Interviewer: A tyrosine stands out on one helix of this site, in the ATP-binding protein of a multidrug ABC transporter. Here are the sequences.

Target: MQNILSVKSLTKKFDDLTAVKGISFDVETGSIFAFLGPNGAGKSTTIKMLTTVLRPTSGEILINGYNALKEQDKARSSFGIVFQDYSLDSELTAYENMEYHSVIYKVPKAEREERIKTALEIVGLWNRRNDLVKKYSGGMKRRLEIARALVHYPKVLFLDEPTVGLDPQTRMSIWNHIKRLNEERKMTIFLTTHYMDEAEAMADKIAIIDHGKIIESGTLAEIMERTETESLEESFLKLTGRDIRDENGNGGDKMRFMRGIGRRHGH

Starting minibinder, 82 residues: MVDIEIFEDDDYVRIRVEVNSERFYLLKYAIRYFLGFSPSNLQVELIKEGDKSYAEIRFKKEVFTEDILEQTKWIISNYLKQ

Modelled complex:
Amino acid sequence: MQNILSVKSLTKKFDDLTAVKGISFDVETGSIFAFLGPNGAGKSTTIKMLTTVLRPTSGEILINGYNALKEQDKARSSFGIVFQDYSLDSELTAYENMEYHSVIYKVPKAEREERIKTALEIVGLWNRRNDLVKKYSGGMKRRLEIARALVHYPKVLFLDEPTVGLDPQTRMSIWNHIKRLNEERKMTIFLTTHYMDEAEAMADKIAIIDHGKIIESGTLAEIMERTETESLEESFLKLTGRDIRDENGNGGDKMRFMRGIGRRHGH
Amino acid sequence: MVDIEIFEDDDYVRIRVEVNSERFYLLKYAIRYFLGFSPSNLQVELIKEGDKSYAEIRFKKEVFTEDILEQTKWIISNYLKQ
């Protein structure tokens, strides 16, 4: 199997608003894929469909060969999730959080302790396993969520803004752990970030969503070539709304249209 | 089939289901993990009324959709069916 994630004509409508407009893309097994877009572009809605939080209006999602709509349990067992907002129970220890995760994924009881130890060691938290999570720093909480996502042996990690709110040194530490998972354990990574330097440093392939559509995709080099720019940040700004010019009186509104308004933010 | 009660006010949607304490923490964990909302948008509390206990799953109205309701019901059925 060349692609761990395959998305075909994925659409999501909320009443009269079409938040995601028939997008298609693939993620190669063992790659790091960055999915980028401004707020309100359909990024969060897409991620929620991929992680089975929202049902698509139409289209198909295959994860590890499983249809995410028809085979939800098998699809869910194939991925781990780190959401932007923490989902840890702060009144439990790190070890207890890991135990609950192992139970909900039906990890065999005899394997739980070994898997939990291995996962916590990967992120350097084994010696702090009996501390309450409310005592953890933001970086420690993020590392714990990464470790937790490994316990059921997923084939792909979905990382939604995994470094937001962290200082630069802590962000680099988190990305180093993610990079090792990809390189040493062949983990497929699907990530979002609003830090373009992180996407440039990490991603093998990039897709940019705006106004519910994928407006660009490819390697960094391919995107920069097609947009005639010298960095991902320049490409992103050019594609999503800072490069509107009214060259002959007709062009200016294209950028404003692509940015959307109000109901395009979802929620 | 698990009986749930749904309550709405101006700011919140509350979903309530009978639970024992052993199953409450598993359900709370599953709800928080699979739905991925921040604590400000999603709370899960144990409510005791006499000799019965309930899990109350509370959403801010602005994040609550029919899809979220369907997934919440699925999680409840999957982790309280026993």
């Amino acid at each position: 199997m060349q692609n761990i994630l395959s998305v075909k004509s994925l659409t999501k409508k909320f009443d009269d608003l079409t938040a995601v407009k028939g997008i298609s893309f693939d993620v190669e097994t063992g790659s790091i894929f960055a999915f980028l877009g401004p707020n309100g572009a359909g990024k969060s809605t897409t991620i929620k469909m991929l992680t089975t939080v929202l049902r698509p209006t139409s289209g198909e999602i295959l994860i590890n060969g499983y249809n995410a709509l028809k085979e939800q349990d098998k699809a869910r067992s194939s991925f781990g999730i780190v959401f932007q907002d923490y989902s840890l129970d702060s009144e439990l220890t790190a070890y207890e959080n890991m135990e609950y995760h192992s139970v909900i994924y039906k990890v065999p009881k005899a394997e739980r302790e070994e898997r939990i130890k291995t996962a916590l060691e990967i992120v350097g938290l084994w010696n702090r396993r009996n501390d309450l999570v409310k005592k953890y720093s933001g970086g420690m909480k993020r590392r714990l969520e990464i470790a937790r996502a490994l316990v059921h042996y997923p084939k792909v990690l979905f990382l939604d803004e995994p470094t937001v709110g962290l200082d630069p040194q802590t962000r680099m530490s988190i990305w180093n752990h993610i990079k090792r998972l990809n390189e040493e354990r062949k983990m497929t990574i699907f990530l979002t970030t609003h830090y373009m330097d992180e996407a440039e440093a990490m991603a093998d392939k990039i897709a940019i969503i705006d106004h519910g559509k994928i407006i660009e995709s490819g390697t960094l080099a391919e995107i920069m070539e097609r947009t005639e720019t010298e960095s991902l940040e320049e490409s992103f700004l050019k594609l999503t709304g800072r490069d509107i010019r009214d060259e002959n009186g007709n062009g200016g509104d294209k950028m404003r249209f692509m940015r959307g308004i109000g109901r395009r933010h979802g929620h | 089939m698990v009986d749930i009660e749904i309550f709405e006010d101006d700011d919140y949607v509350r979903i309530r289901v009978e639970v024992n304490s052993e199953r409450f923490y598993l359900l709370k964990y599953a709800i928080r993990y699979f739905l991925g909302f921040s604590p400000s948008n999603l709370q899960v509390e144990l409510i005791k009324e006499g000799d019965k206990s309930y899990a109350e799953i509370r959403f801010k109205k602005e994040v609550f959709t029919e899809d979220i309701l369907e997934q919440t019901k699925w999680i409840i059925s999957n982790y309280l069916k026993q």

What surrounds that tyrosine, the target's Y100?

Designer: The target's H101, V103 and I104 share its helix, and a nearby loop carries the acidic D89 and E91. The binder's first helix lies across this surface, while its second faces the target's V53, L54 and R76. All structures and changes in binding here are computed, with no measurement to confirm them.

Interviewer: Each trial makes substitutions in the incumbent, the best binder so far. What's the verdict on I68Y?

Designer: Neutral, with predicted binding unchanged. On the binder's second helix, isoleucine only grazes the target's V53 and L54. Tyrosine rests against both and hydrogen-bonds to the target's K48, but the added contact brings no evident benefit. I68 stays.

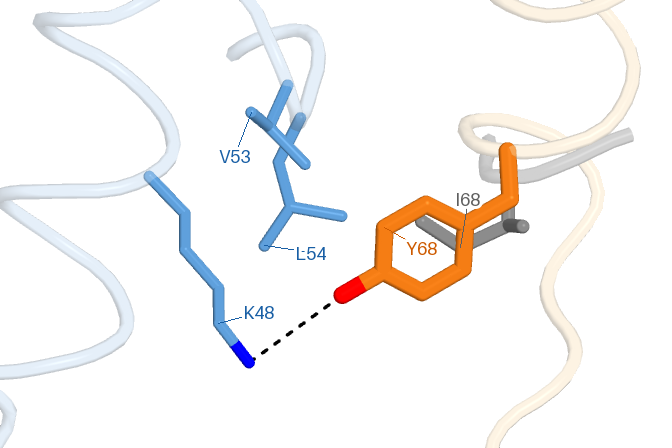
I68Y beside the target's K48, V53 and L54, with the old side chain gray, the new one orange and target residues blue. Only one of the repeated predictions is pictured each time, with dashes for its possible hydrogen bonds; only those that persist from model to model count as bonds in the text.

Interviewer: What verdict would you give E62S for binding the target?

Designer: Neutral; modelled binding is flat. Neither glutamate nor serine makes lasting contact from this binder loop, so the lost charge probably has little to act on. The incumbent stands.

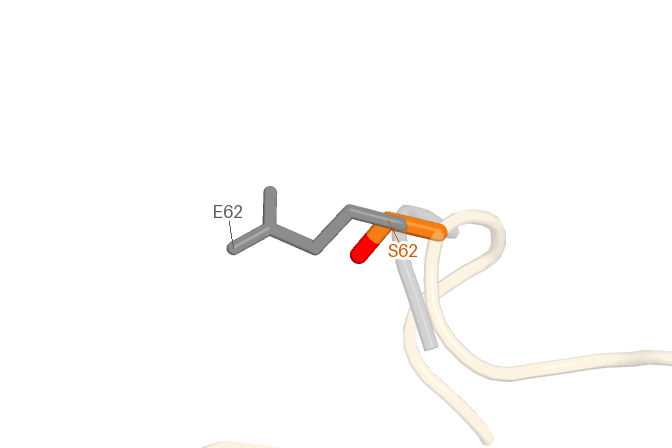
E62S, with no target residue near enough to draw.

Interviewer: Will Y29K let the binder engage the target more strongly?

Designer: No, far less strongly, by prediction. This first-helix tyrosine lies against the target's N97, Y100, H101 and I104 and hydrogen-bonds to R148. Lysine retains Y100 and I104 but forms a salt bridge with the target's D89, and the binder shifts. A charge seems poorly suited to this largely nonpolar spot, so it is rejected.

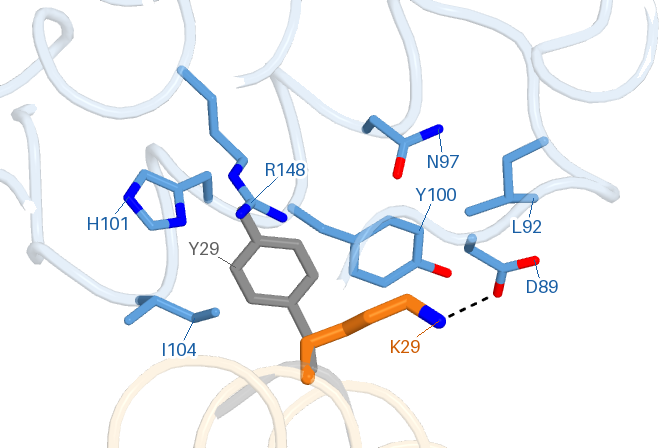
Y29K among target residues including D89, Y100, H101, I104 and R148.

Interviewer: Predict the outcome of L26V with E70K on complex formation.

Designer: It is predicted to be disfavoured. In the first helix, leucine covers the target's V103 and I104, whereas the shorter valine touches Y100 and V103. In the second, glutamate brushes the target's R55 and lysine finds no stable partner. Losing I104 or placing a positive charge near arginine could each hurt, but the effects can't be separated. Neither is kept.

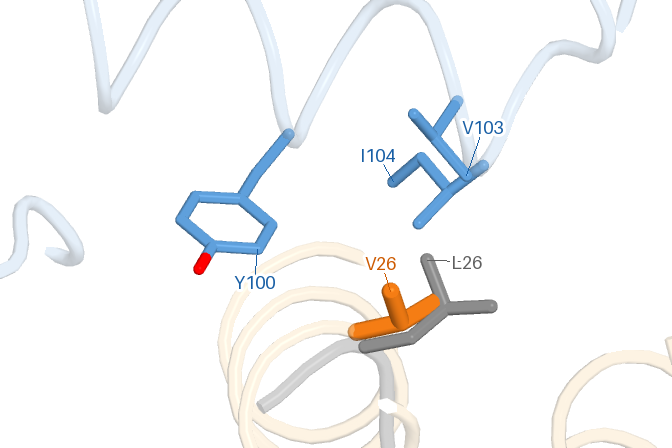
L26V with the target's Y100, V103 and I104.

Interviewer: Give me a call on F34A: keep, cut, or indifferent?

Designer: Keep; predicted binding improves. The first-helix phenylalanine presses against the target's R76, I104 and Y105, while alanine hardly reaches anything. Elsewhere, the binder's L26 gains the target's Y100 and its A30 gains I104, though its Y79 loses a backbone hydrogen bond there and its Q71 changes partners. Removing the ring may let the helix settle better. This becomes the incumbent.

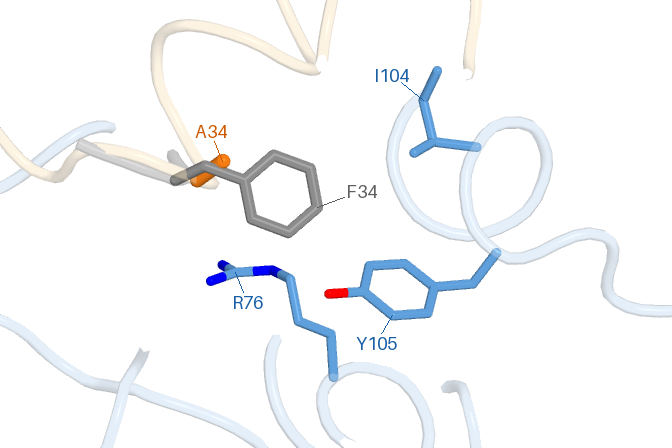
F34A with the target's R76, I104 and Y105.

Interviewer: Does S38P make this a weaker binder?

Designer: No, computed binding is unchanged. Serine and proline both sit against the target's D85 from a binder loop, which apparently tolerates either. A new hydrogen bond from the binder's Q82 to the target's K106 brings no clear gain, and serine remains.

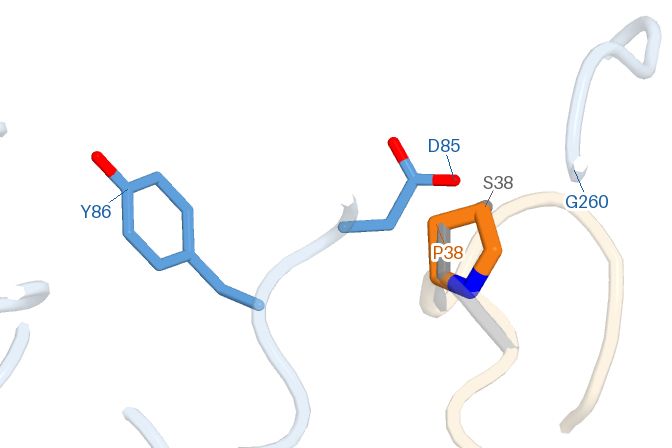
S38P near the target's D85 and Y86.

Interviewer: What's the verdict on I68Y, now alongside A34?

Designer: Neutral again in the prediction. Isoleucine skims the target's V53, and tyrosine lies on V53 and L54, this time without the K48 hydrogen bond. Extra bulk here seems to buy nothing, so the incumbent holds.

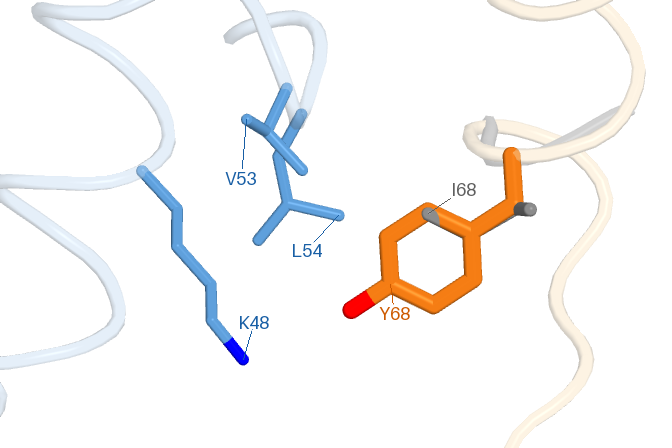
I68Y with the target's K48, V53 and L54.

Interviewer: What verdict would you give T65N?

Designer: Favourable; predicted binding goes up. Threonine, in the loop before the binder's second helix, just brushes the target's L54, and asparagine brushes F14 and L54. Such faint contacts don't explain the gain, but N65 is carried forward.

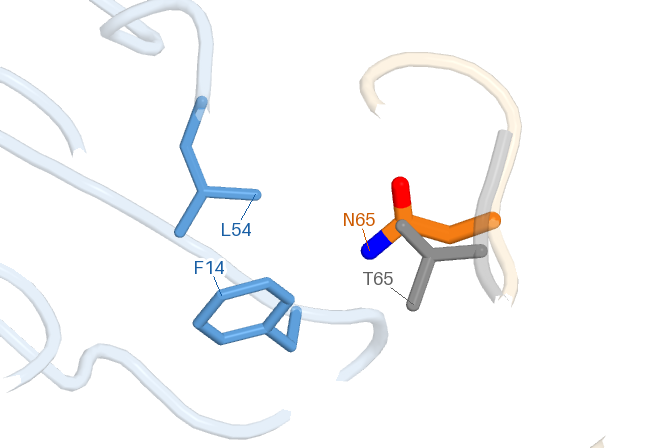
T65N near the target's F14 and L54.

Interviewer: Will Y29V let the binder engage the target more strongly?

Designer: Yes, more strongly, as modelled. Valine gives up tyrosine's hydrogen bonds to the target's H101 and R148 but keeps Y100 and I104. The binder's R32 now meets the target's S87, and its A34 backbone hydrogen-bonds to the target's R76. Given the lysine result, I infer that the position accepts a compact nonpolar group and dislikes a long charged one. V29 joins the incumbent.

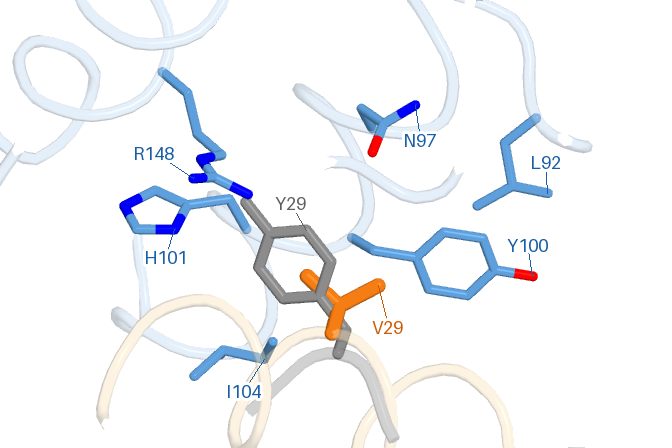
Y29V among target residues including Y100, H101, I104 and R148.

Interviewer: Predict the outcome of Y25F on complex formation.

Designer: It is predicted to be strongly disfavoured. The first-helix tyrosine lies on the target's L92 and Y100, while phenylalanine touches D89 and Y100 with the binder docked differently. Only a hydroxyl is removed, and it had no hydrogen bond to the target, so the contacts don't explain the move. Y25 stays.

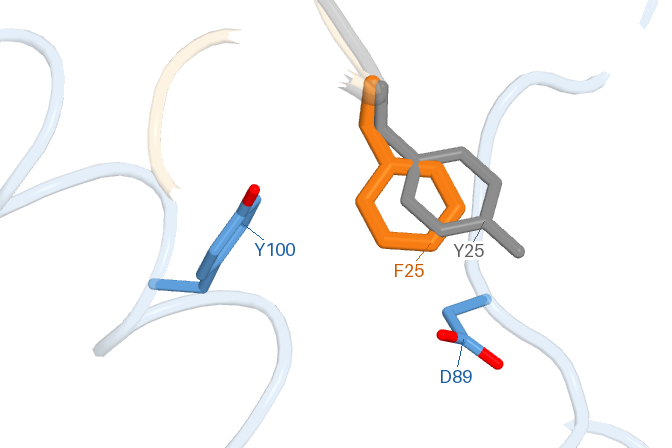
Y25F with the target's D89 and Y100, the old binder superimposed on the new pose.

Interviewer: Give me a call on K28R with I75E: keep, cut, or indifferent?

Designer: Keep; computed binding improves. In the first helix, lysine pairs with the target's D89, while arginine's broad guanidinium group bridges both D89 and E91. In the second, isoleucine has no steady partner, whereas glutamate forms a salt bridge with the target's R76. Both match the local charge, though neither can take the credit alone. Both enter the incumbent.

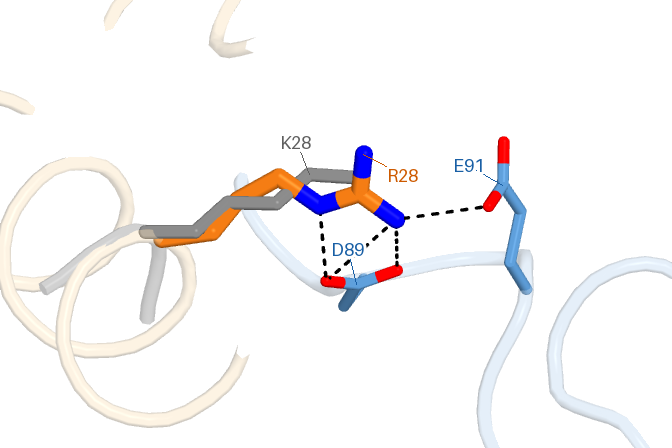
K28R with the target's D89 and E91.

Interviewer: Does E70P make this a weaker binder?

Designer: Yes, weaker in the prediction. Proline sits more closely on the target's R55 than glutamate does, but the binder's D67 loses its contact with the target's L54 and rearranges its bonding to R55. Proline lacks a backbone NH and may strain the second helix; losing the negative charge could also matter, as with E70K. It is dropped.

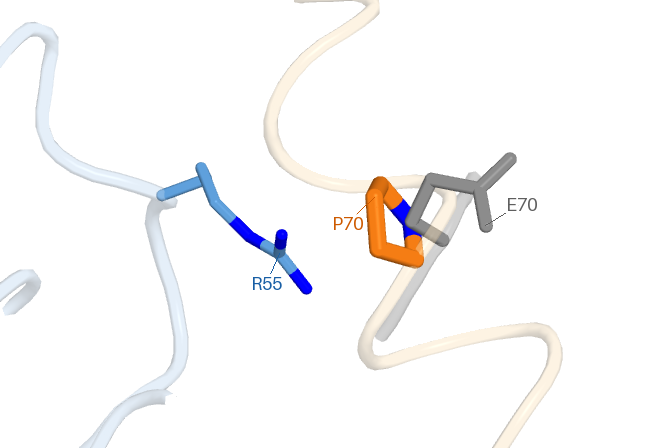
E70P beside the target's R55.

Interviewer: What's the verdict on R28F?

Designer: Unfavourable, with much weaker predicted binding. Phenylalanine touches the target's D89 but cannot replace the salt bridges to D89 and E91. The binder's R32 also loses the target's S87, and its L26 loses I104. This acidic loop appears to need a positive partner, so R28 remains.

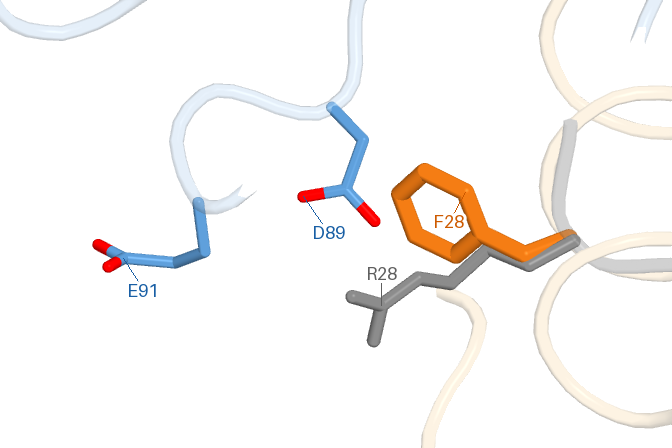
R28F with the target's D89 and E91.

Interviewer: What verdict would you give Y25F together with Q71A?

Designer: Neutral; modelled binding is flat. This time phenylalanine keeps tyrosine's contacts with the target's L92 and Y100. In the second helix, alanine gives up glutamine's hold on the target's T52 and Q72, while the binder's D67 gains a salt bridge to the target's R55. So the hydroxyl isn't always needed, and the earlier penalty may depend on background and pose. The incumbent is unchanged.

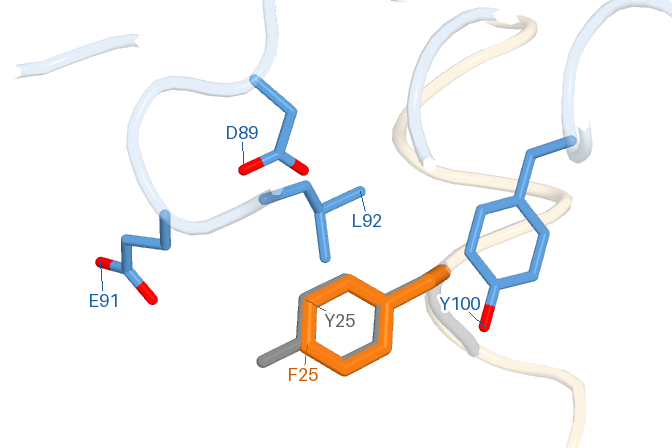
Y25F with the target's D89, E91, L92 and Y100.

Interviewer: Will R32A let the binder engage the target more strongly?

Designer: No, far less strongly, by prediction. This first-helix arginine rests on the target's S87, shares a backbone hydrogen bond with it and pairs with D89. Alanine scarcely reaches S87. The binder's Y25, L26 and R28 also lose the target's L92, I104 and E91 respectively, suggesting that R32 helps seat the whole helix. It stays.

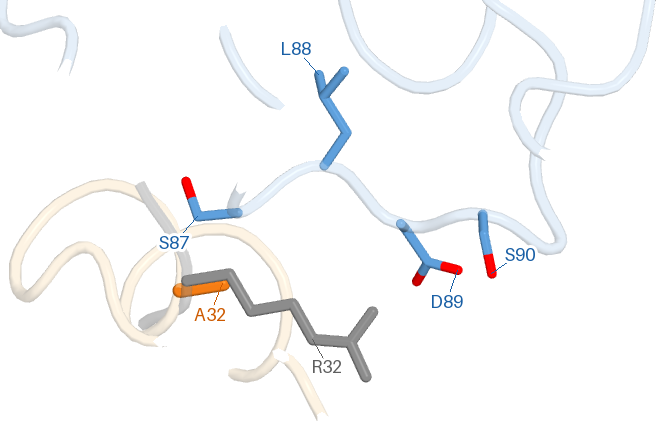
R32A beside the target's S87, L88, D89 and S90.

Interviewer: Predict the outcome of Q71A alone on complex formation.

Designer: It is predicted to leave it unaffected. Glutamine lies against the target's T52 and hydrogen-bonds to Q72, while alanine only grazes T52 and V53. That hydrogen bond seems dispensable, perhaps because water can replace it. With no gain, Q71 stays.

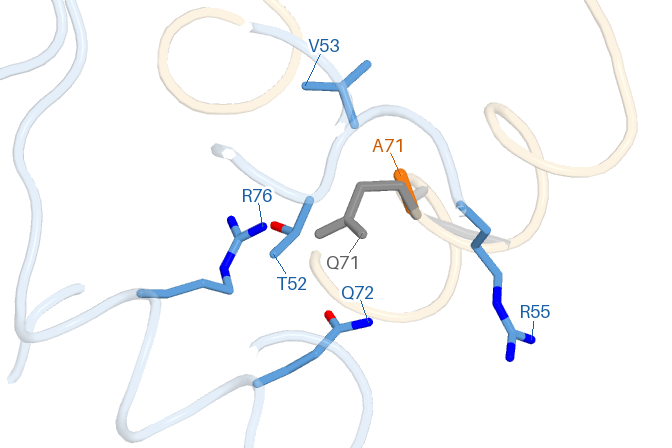
Q71A among the target's T52, V53, R55, Q72 and R76.

Interviewer: Which design comes out best?

Designer: The one carrying K28R, Y29V, F34A, T65N and I75E. It is predicted to bind far better than the start, with a confidently modelled interface.

Final design: MVDIEIFEDDDYVRIRVEVNSERFYLLRVAIRYALGFSPSNLQVELIKEGDKSYAEIRFKKEVFNEDILEQTKWEISNYLKQ

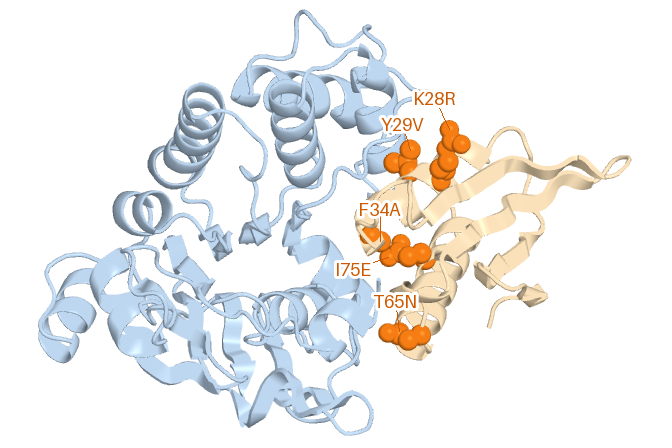
The final complex, with the target pale blue, the binder pale orange and side chains changed from the start as orange spheres.

Interviewer: What does this target want from a binder?

Designer: The predictions favour a first helix with arginines at 28 and 32, facing the target's acidic D89 and E91 loop, and nonpolar side chains over its Y100, V103 and I104. That means a ring at binder position 25, most reliably tyrosine, leucine at 26, compact valine at 29 and small alanine at 34. The binder's Y33 reaches the target's I81, H101, Y105 and R148, though no substitution tests it.

On the second helix, the favoured design sets acidic D67 and E75 against the target's K12 and R76, with N65 just before the helix. Binder positions 38, 62, 68 and 71 tolerate the substitutions tried. The predictions argue against lysine at 29, proline at 70 and, above all, stripping the positive charge from 28 or 32.